Biochemist: What surface does this 66-residue minibinder cover on ORF26 from Nitrosopumilaceae spindle-shaped virus?

Target: MAGMKKIFLDENIRNAKLVRKLRKLGYKLVFTPQGVSDYDLEDWLVTRDDIVMVTKDIEFDLKFVENKSFLIDHSEPVNGCVILIDAFMSQFKK

Starting binder: NLLDELMDKNEKPYDIAYNIVIENSGGLDDDEIDKLLDKELKEVEKAQKKEIKKIIKKIKKLRKRQ

Folding the sequences together gives this model.
């Protein structure tokens, strides 16, 4: 079985309820460290093949290749985000 | 390397805080748990901010071109 990918939650989507629900599904989460520039963070994310980035920011999403990032509509409520993220992540499971 | 170590150090306190909140959440409803978790995650962020800045300064010094 392939190793499970981690989910990086961009600050614009991160909230306690989403964190709790995704952790209940068994996902490992990575958060934006304070004090790291956007440039350094983007570079680090590109080098990690075990991390998928989730964001509501279309311009941030566009910086990454297909399947590295997942764009969530700004209007999507938390329960919808959970469903969409889980469905997207299922493609990496066997 | 140094960014990987930084990100791993950033993850652990959040994981610990989450587990503590969940393990001590008996009798709380979901809204109460989420409010408590929000407070604890923000406290972790605040506590880690100083340490992470020190590590980033070290990374920038190693990255300078000479």
């Amino acid at each position: 079985m392939a190793g499970m990918k981690k989910i990086f939650l961009d600050e614009n989507i991160r909230n306690a309820k989403l964190v709790r629900k995704l952790r209940k599904l068994g996902y490992k989460l990575v958060f934006t460290p304070q004090g790291v520039s956007d440039y350094d963070l983007e570079d680090w994310l590109v080098t990690r093949d075990d991390i998928v980035m989730v964001t509501k920011d279309i311009e941030f999403d566009l910086k990454f290749v297909e399947n590295k990032s997942f764009l969530i509509d700004h209007s999507e409520p938390v329960n919808g985000c959970v469903i969409l993220i889980d469905a997207f992540m299922s493609q990496f499971k066997k | 390397n140094l960014l990987d170590e930084l990100m791993d150090k950033n993850e652990k306190p959040y994981d610990i805080a989450y587990n503590i909140v969940i393990e001590n959440s008996g009798g709380l409803d979901d809204d109460e748990i989420d409010k408590l978790l929000d407070k604890e995650l923000k406290e972790v962020e605040k506590a880690q901010k100083k340490e992470i800045k020190k590590i980033i300064k070290k990374i920038k010094k190693l990255r300078k071109r000479q």

Structural biologist: It spans a basic helix carrying Lys17, Arg20 and Arg23, a largely nonpolar stretch from Phe31 to Val36, and another helix bearing Asp40 and Trp44. All structures and outcomes here are computed rather than measured, so real binding may differ.

Biochemist: I'll name mutations on the binder and their contacts on the target. Binder Lys12 has no steady partner, and binder Leu41 only grazes Val19. Is predicted binding better with Lys12→Gln and Leu41→Trp?

Structural biologist: Yes, better, and both carry forward. The binder shifts, with Gln12 against target Phe31 and Trp41 against Arg14, Asn15, Val19 and Phe31. The broad ring plausibly covers surface that leucine cannot reach, though either mutation could be responsible.

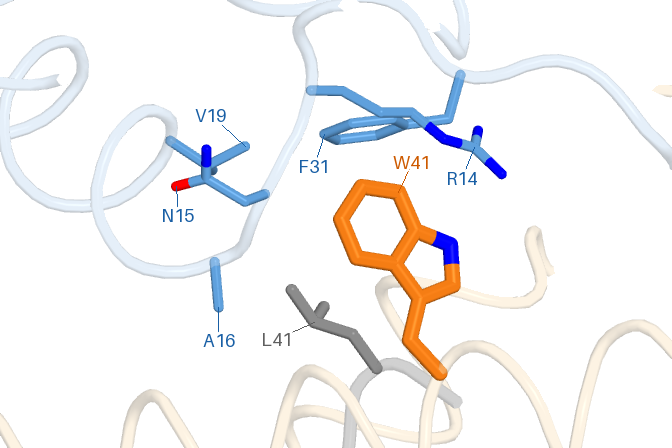
Leu41→Trp near target Arg14, Val19 and Phe31, with the old side chain gray, the new one orange and target residues blue. In every panel, a dashed line is a polar contact in that particular model; the description keeps to bonds found in a majority of the models.

Biochemist: Binder Asn1 brushes Trp44, while Tyr14 rests on Val19, Arg23 and Phe31. What happens with Asn1→Leu and Tyr14→Met?

Structural biologist: Predicted binding falls sharply, and the binder cannot be placed reliably. Losing the aromatic ring is the likelier cause, since tyrosine makes the broader contact.

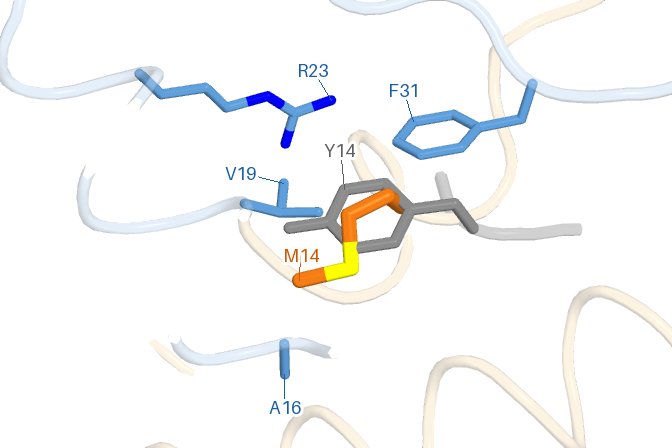
Tyr14→Met near target Val19, Arg23 and Phe31.

Biochemist: Binder Asp38 touches Asn15 and hydrogen-bonds to Ala16's backbone; Trp41 covers the Val19 and Phe31 patch. Say Asp38→Glu with Trp41→Leu beats the best design so far. Do you agree?

Structural biologist: I disagree; predicted binding is far worse, with no dependable arrangement. I suspect leucine leaves that patch uncovered, although the mutations aren't separated.

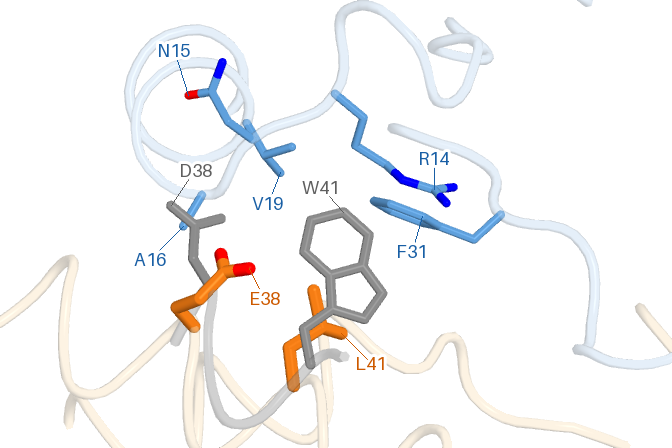
Trp41→Leu and Asp38→Glu near target Asn15, Ala16, Val19 and Phe31.

Biochemist: Binder Leu6 and Ile52 both lie against Pro33, and Ile52 also meets Gly35. Does Leu6→Lys with Ile52→Val raise, lower or preserve binding?

Structural biologist: It lowers predicted binding. Lys6 finds no lasting partner, and Val52 only skims target Gln34. Less cover for the proline's nonpolar ring may explain it.

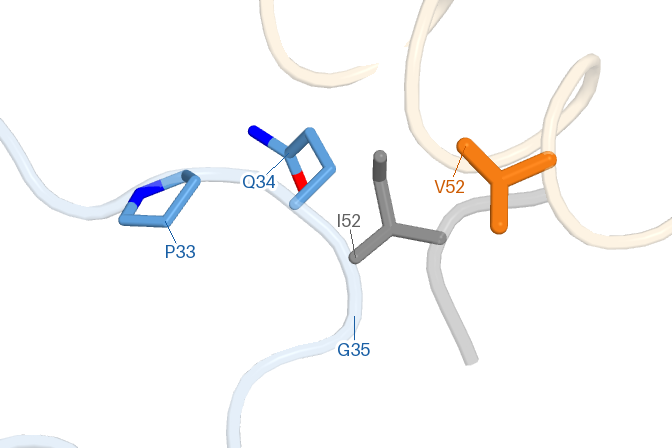
Ile52→Val near target Pro33, Gln34 and Gly35.

Biochemist: Binder Leu3 sits among target Thr32, Val36, Asp40, Leu41 and Trp44. Does Leu3→Met improve binding?

Structural biologist: No, the prediction is about the same, so leucine stays. Methionine keeps those contacts except Asp40, apparently serving as a comparable hydrophobic filler.

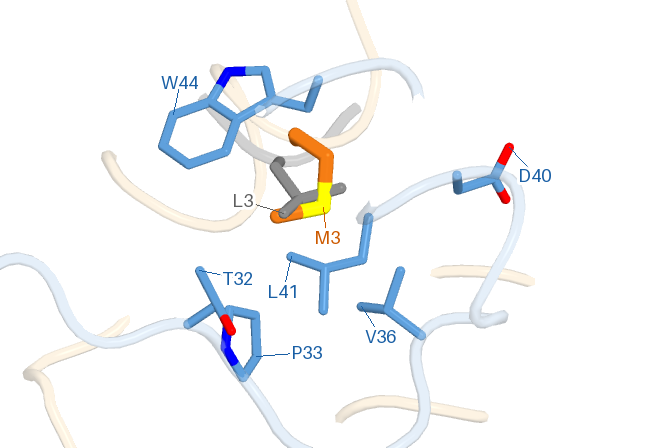
Leu3→Met near target Thr32, Val36, Asp40, Leu41 and Trp44.

Biochemist: Binder Leu6 leans on Pro33, and Lys60 hardly reaches Asp40. What follows from Leu6→Asp and Lys60→Glu?

Structural biologist: Modelled binding decreases. Asp6 only brushes the proline, and Glu60 holds no contact. Lost hydrophobic packing could contribute, as could negative charge near target Asp40.

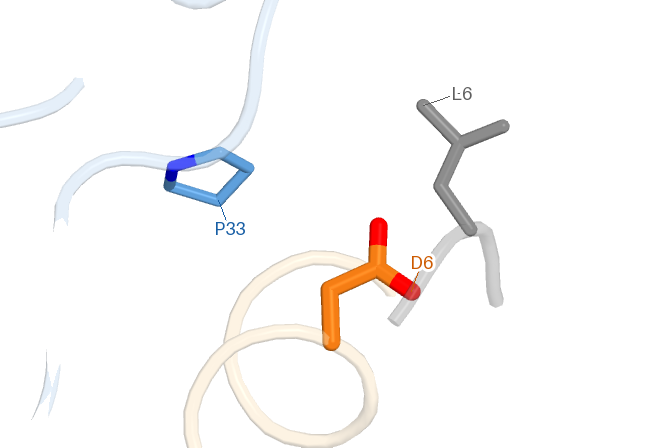
Leu6→Asp near target Pro33, with the old binder overlaid on the new pose.

Biochemist: Binder Ile52 contacts Pro33 and Gly35. Would you agree that Ile52→Asp makes a better binder?

Structural biologist: Agreed, it is predicted to bind better and becomes the best design so far. Asp52 still touches Pro33, but the pose shifts: binder Leu6 reaches target Val36, Met7 reaches target Leu41, and Asp8 forms a salt bridge with target Lys6. The gain may come from that repositioning, since the local contact doesn't explain it.

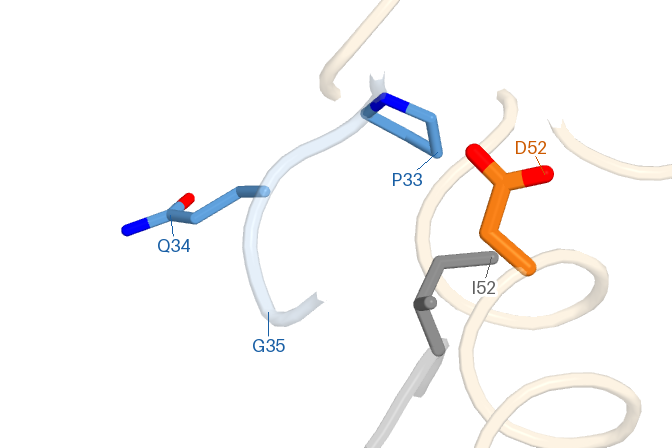
Ile52→Asp near target Pro33, Gln34 and Gly35.

Biochemist: Binder Asp4 hydrogen-bonds to Trp44 and pairs with Arg48; Lys9 grazes Pro33. Do Asp4→Glu and Lys9→Arg raise, lower or preserve binding?

Structural biologist: They lower it in the prediction. Glu4 rests on Trp44 without either polar interaction, and Arg9 has no steady partner. The charges are unchanged, so side-chain geometry probably matters.

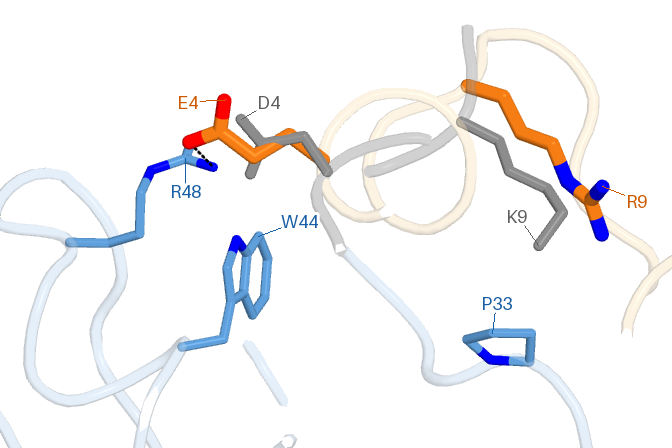
Asp4→Glu and Lys9→Arg near target Pro33, Trp44 and Arg48.

Biochemist: Binder Asp34 touches Lys17 and pairs with Arg20; Arg63 touches Tyr39 and pairs with Asp40. What happens with Asp34→Gln and Arg63→Trp?

Structural biologist: Expected binding drops steeply, leaving the binder's position uncertain. Removing salt bridges at both ends of its third helix is the likely reason.

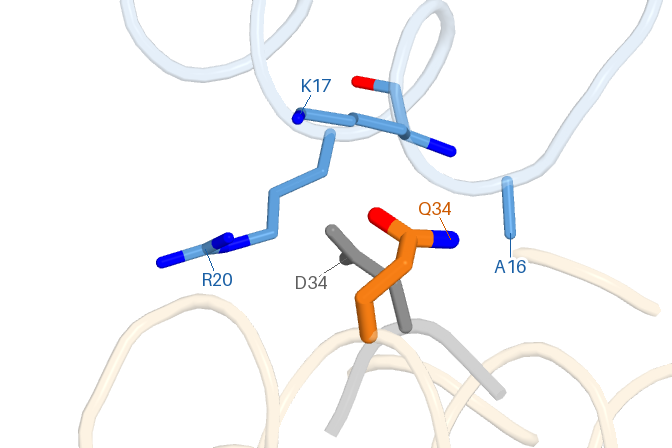
Asp34→Gln near target Ala16, Lys17 and Arg20.

Biochemist: Binder Glu45 forms a salt bridge with Arg14. Suppose I claim the Glu45→Asp mutant binds better?

Structural biologist: I disagree; it is predicted to bind worse. Asp45 makes no steady contact, probably because it is too short to reach the arginine.

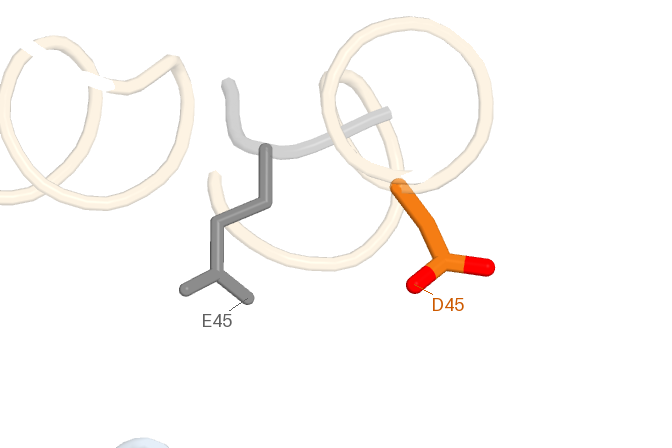
Glu45→Asp, with the old binder overlaid on the new pose.

Biochemist: Binder Tyr14 now touches Ala16, Val19 and Arg23 and hydrogen-bonds to Arg20's backbone; Asp52 meets Pro33. Do Tyr14→Ser and Asp52→Val strengthen, weaken or preserve binding?

Structural biologist: They greatly weaken predicted binding, and no trustworthy pose emerges. Serine presumably cannot span tyrosine's contacts, though valine may also undo the benefit of Asp52.

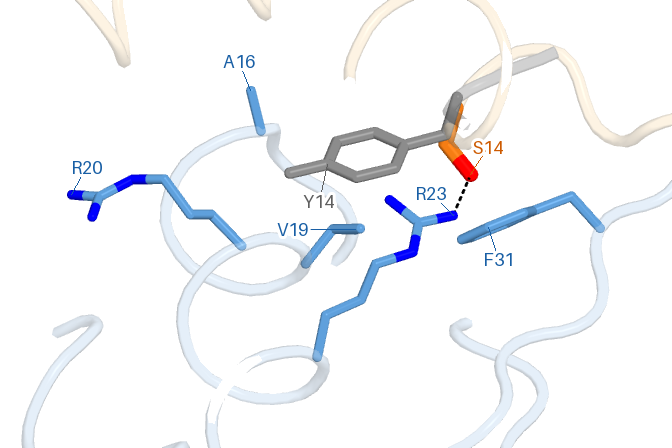
Tyr14→Ser near target Ala16, Val19, Arg20 and Arg23.

Biochemist: Binder Asp8 touches Val30 and pairs with Lys6 and Arg48; Asp38 hydrogen-bonds to Ala16's backbone. Is binding better with Asp8→Tyr and Asp38→Ile?

Structural biologist: No, the prediction is far worse. Tyr8 lies against target Lys6, Trp44 and Arg48, hydrogen-bonding to Arg48 and Asp50, while Ile38 still touches Ala16. Those contacts apparently cannot replace the salt bridges and the backbone hydrogen bond.

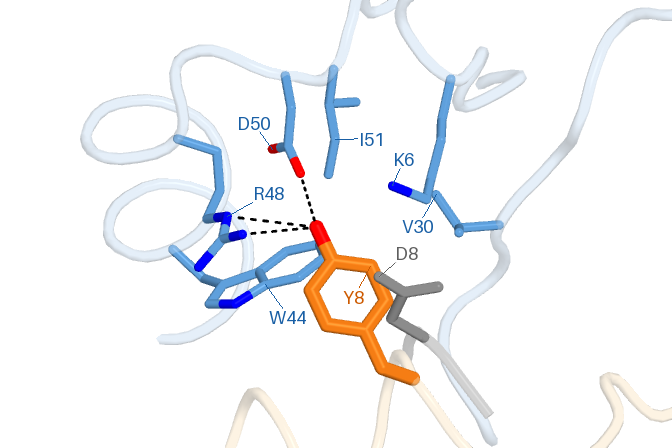
Asp8→Tyr near target Lys6, Trp44, Arg48 and Asp50.

Biochemist: Binder Asp4 still engages Trp44 and Arg48. What does Asp4→Tyr do?

Structural biologist: Computed binding decreases greatly, with no reliable placement. A bulky neutral ring cannot form the salt bridge and may crowd the site.

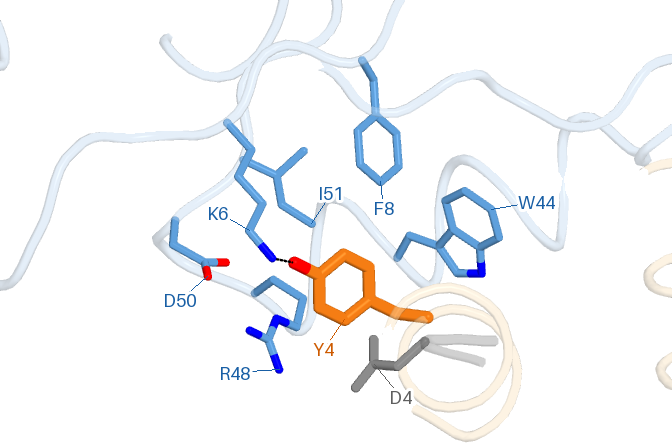
Asp4→Tyr near target Lys6, Phe8, Trp44 and Arg48.

Biochemist: Binder Leu3 now rests on Trp44, and Gln12 on Phe31. Agree or disagree: Leu3→Ile with Gln12→Lys improves binding?

Structural biologist: Disagree; predicted binding is worse. Ile3 touches target Asp40 and Trp44, but Lys12 leaves Phe31, and target Lys6 pairs with binder Glu11 instead of Asp8. Losing glutamine's packing may contribute.

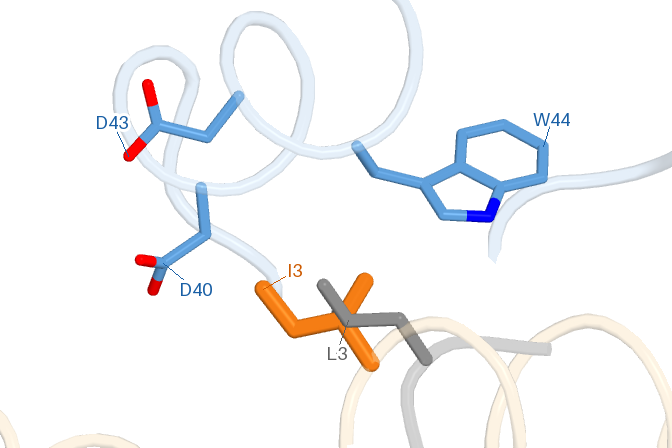
Leu3→Ile near target Asp40, Asp43 and Trp44.

Biochemist: Binder Met7 nestles among target Thr32, Val36, Leu41 and Trp44; binder Trp41 covers Arg14 through Ala16, Val19 and Phe31. Do Met7→Phe and Trp41→Leu raise, lower or preserve binding?

Structural biologist: They lower predicted binding drastically, leaving no convincing pose. Rigid phenylalanine may fit poorly, but both mutants that remove Trp41 fare badly, which points toward the tryptophan.

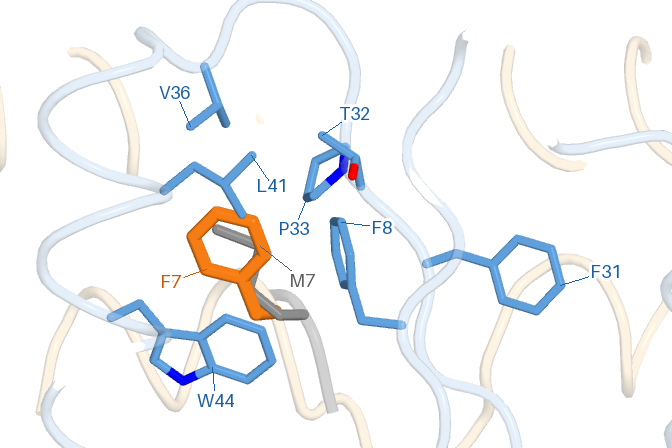
Met7→Phe near target Thr32, Val36, Leu41 and Trp44.

Biochemist: Binder Asp34 touches Lys17 and pairs with Arg20. Does Asp34→His bind better?

Structural biologist: No, it is expected to bind worse. His34 keeps both neighbors, but a hydrogen bond replaces the salt bridge. This basic patch seems to prefer a negative charge.

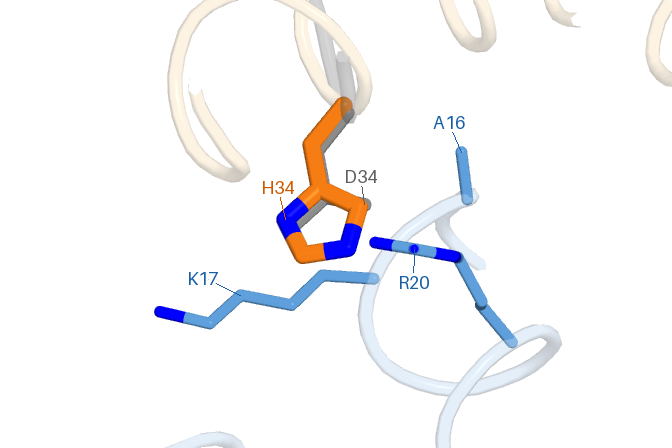
Asp34→His near target Ala16, Lys17 and Arg20.

Biochemist: Binder Leu3 contacts Trp44, while Asp38 touches Ala16 and hydrogen-bonds to its backbone. What happens with Leu3→Met and Asp38→Glu?

Structural biologist: Predicted binding increases, and both are kept. Met3 adds target Asp40 alongside Trp44, and Glu38 preserves the Ala16 interactions. The longer side chains may suit the shifted pose. Methionine alone makes little difference in the earlier design, but that one lacks Asp52, so neither mutation can take sole credit.

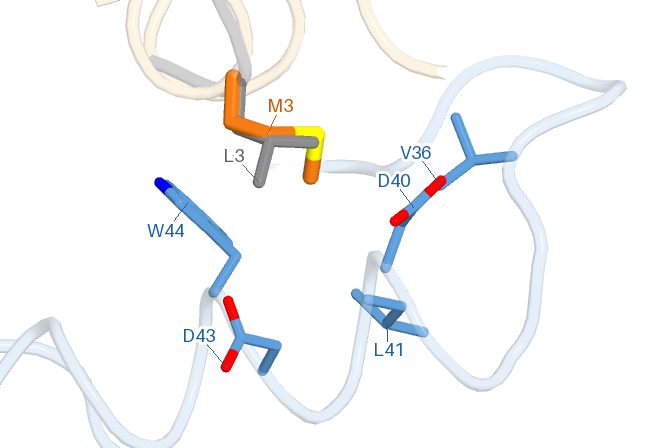
Leu3→Met near target Val36, Asp40 and Trp44.

Biochemist: Binder Asp8 meets Val30, Lys6 and Arg48, and Gln12 meets Phe31. Would you agree that Asp8→Glu with Gln12→Lys beats the best design so far?

Structural biologist: I disagree; modelled binding is worse. Glu8 loses the salt bridges and merely brushes Arg48, while Lys12 again lacks a steady contact. Either loss could be responsible.

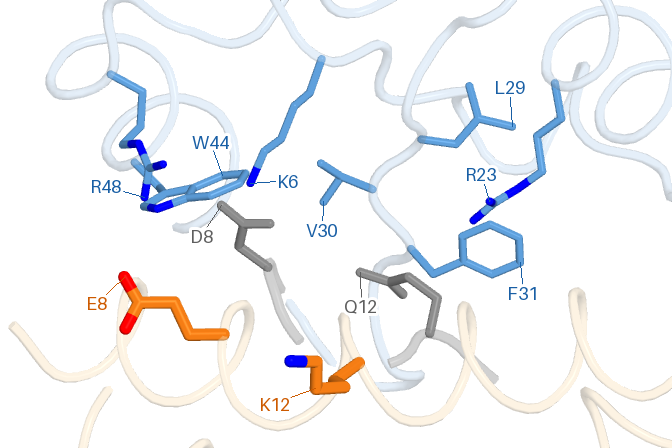
Asp8→Glu and Gln12→Lys near target Lys6, Val30, Phe31 and Arg48.

Biochemist: Binder Glu45 still pairs with Arg14. In this design, does Glu45→Asp raise, lower or preserve binding?

Structural biologist: It lowers predicted binding, this time sharply. Asp45 loses the salt bridge, again suggesting that reach matters as well as charge.

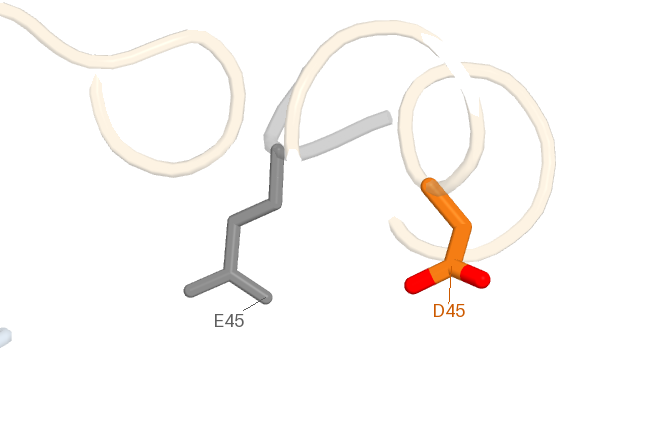
Glu45→Asp, with the old binder superimposed on the new pose.

Biochemist: Which design is best overall?

Structural biologist: The one carrying Leu3→Met, Lys12→Gln, Asp38→Glu, Leu41→Trp and Ile52→Asp. It is predicted to bind far better than the start, with a confidently modelled interface.

Final binder: NLMDELMDKNEQPYDIAYNIVIENSGGLDDDEIDKLLEKEWKEVEKAQKKEDKKIIKKIKKLRKRQ

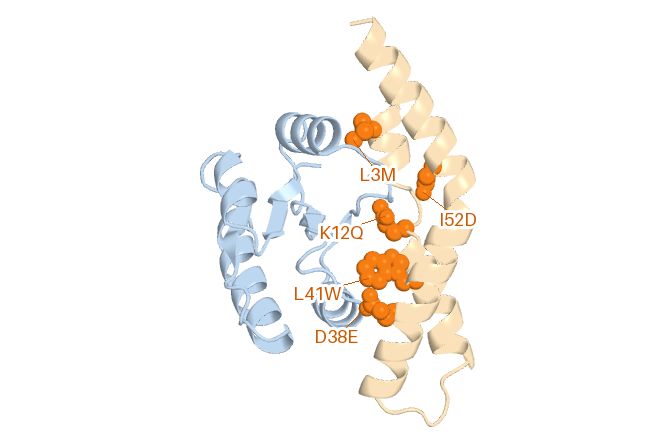
The final complex, with the target pale blue, the binder pale orange and side chains that differ from the start as orange spheres.

Biochemist: So what does this target want from a binder?

Structural biologist: The predictions favor large aromatics, binder Trp41 and Tyr14, over the target's Ala16 and Val19, with Trp41 and Gln12 covering Phe31. They also favor aliphatic side chains on the first helix: binder Met3 and Met7 against Trp44, and Leu6 against Pro33. Yet aspartate outperforms isoleucine at binder position 52, beside that same proline.

Around this packing, they favor acids of suitable length: binder Asp4 and Asp8 for target Arg48, with Asp8 also reaching Lys6; Asp34 for Arg20; and the longer Glu45 for Arg14. Binder Glu38 holds the backbone of Ala16, and Arg63 complements Asp40.

They argue against shrinking the aromatics, charging position 6, restoring lysine at 12, or neutralizing or resizing the salt-bridging acids. Much of that rests on paired mutations; the most direct evidence is for binder Asp4, Asp34, Glu45 and Asp52.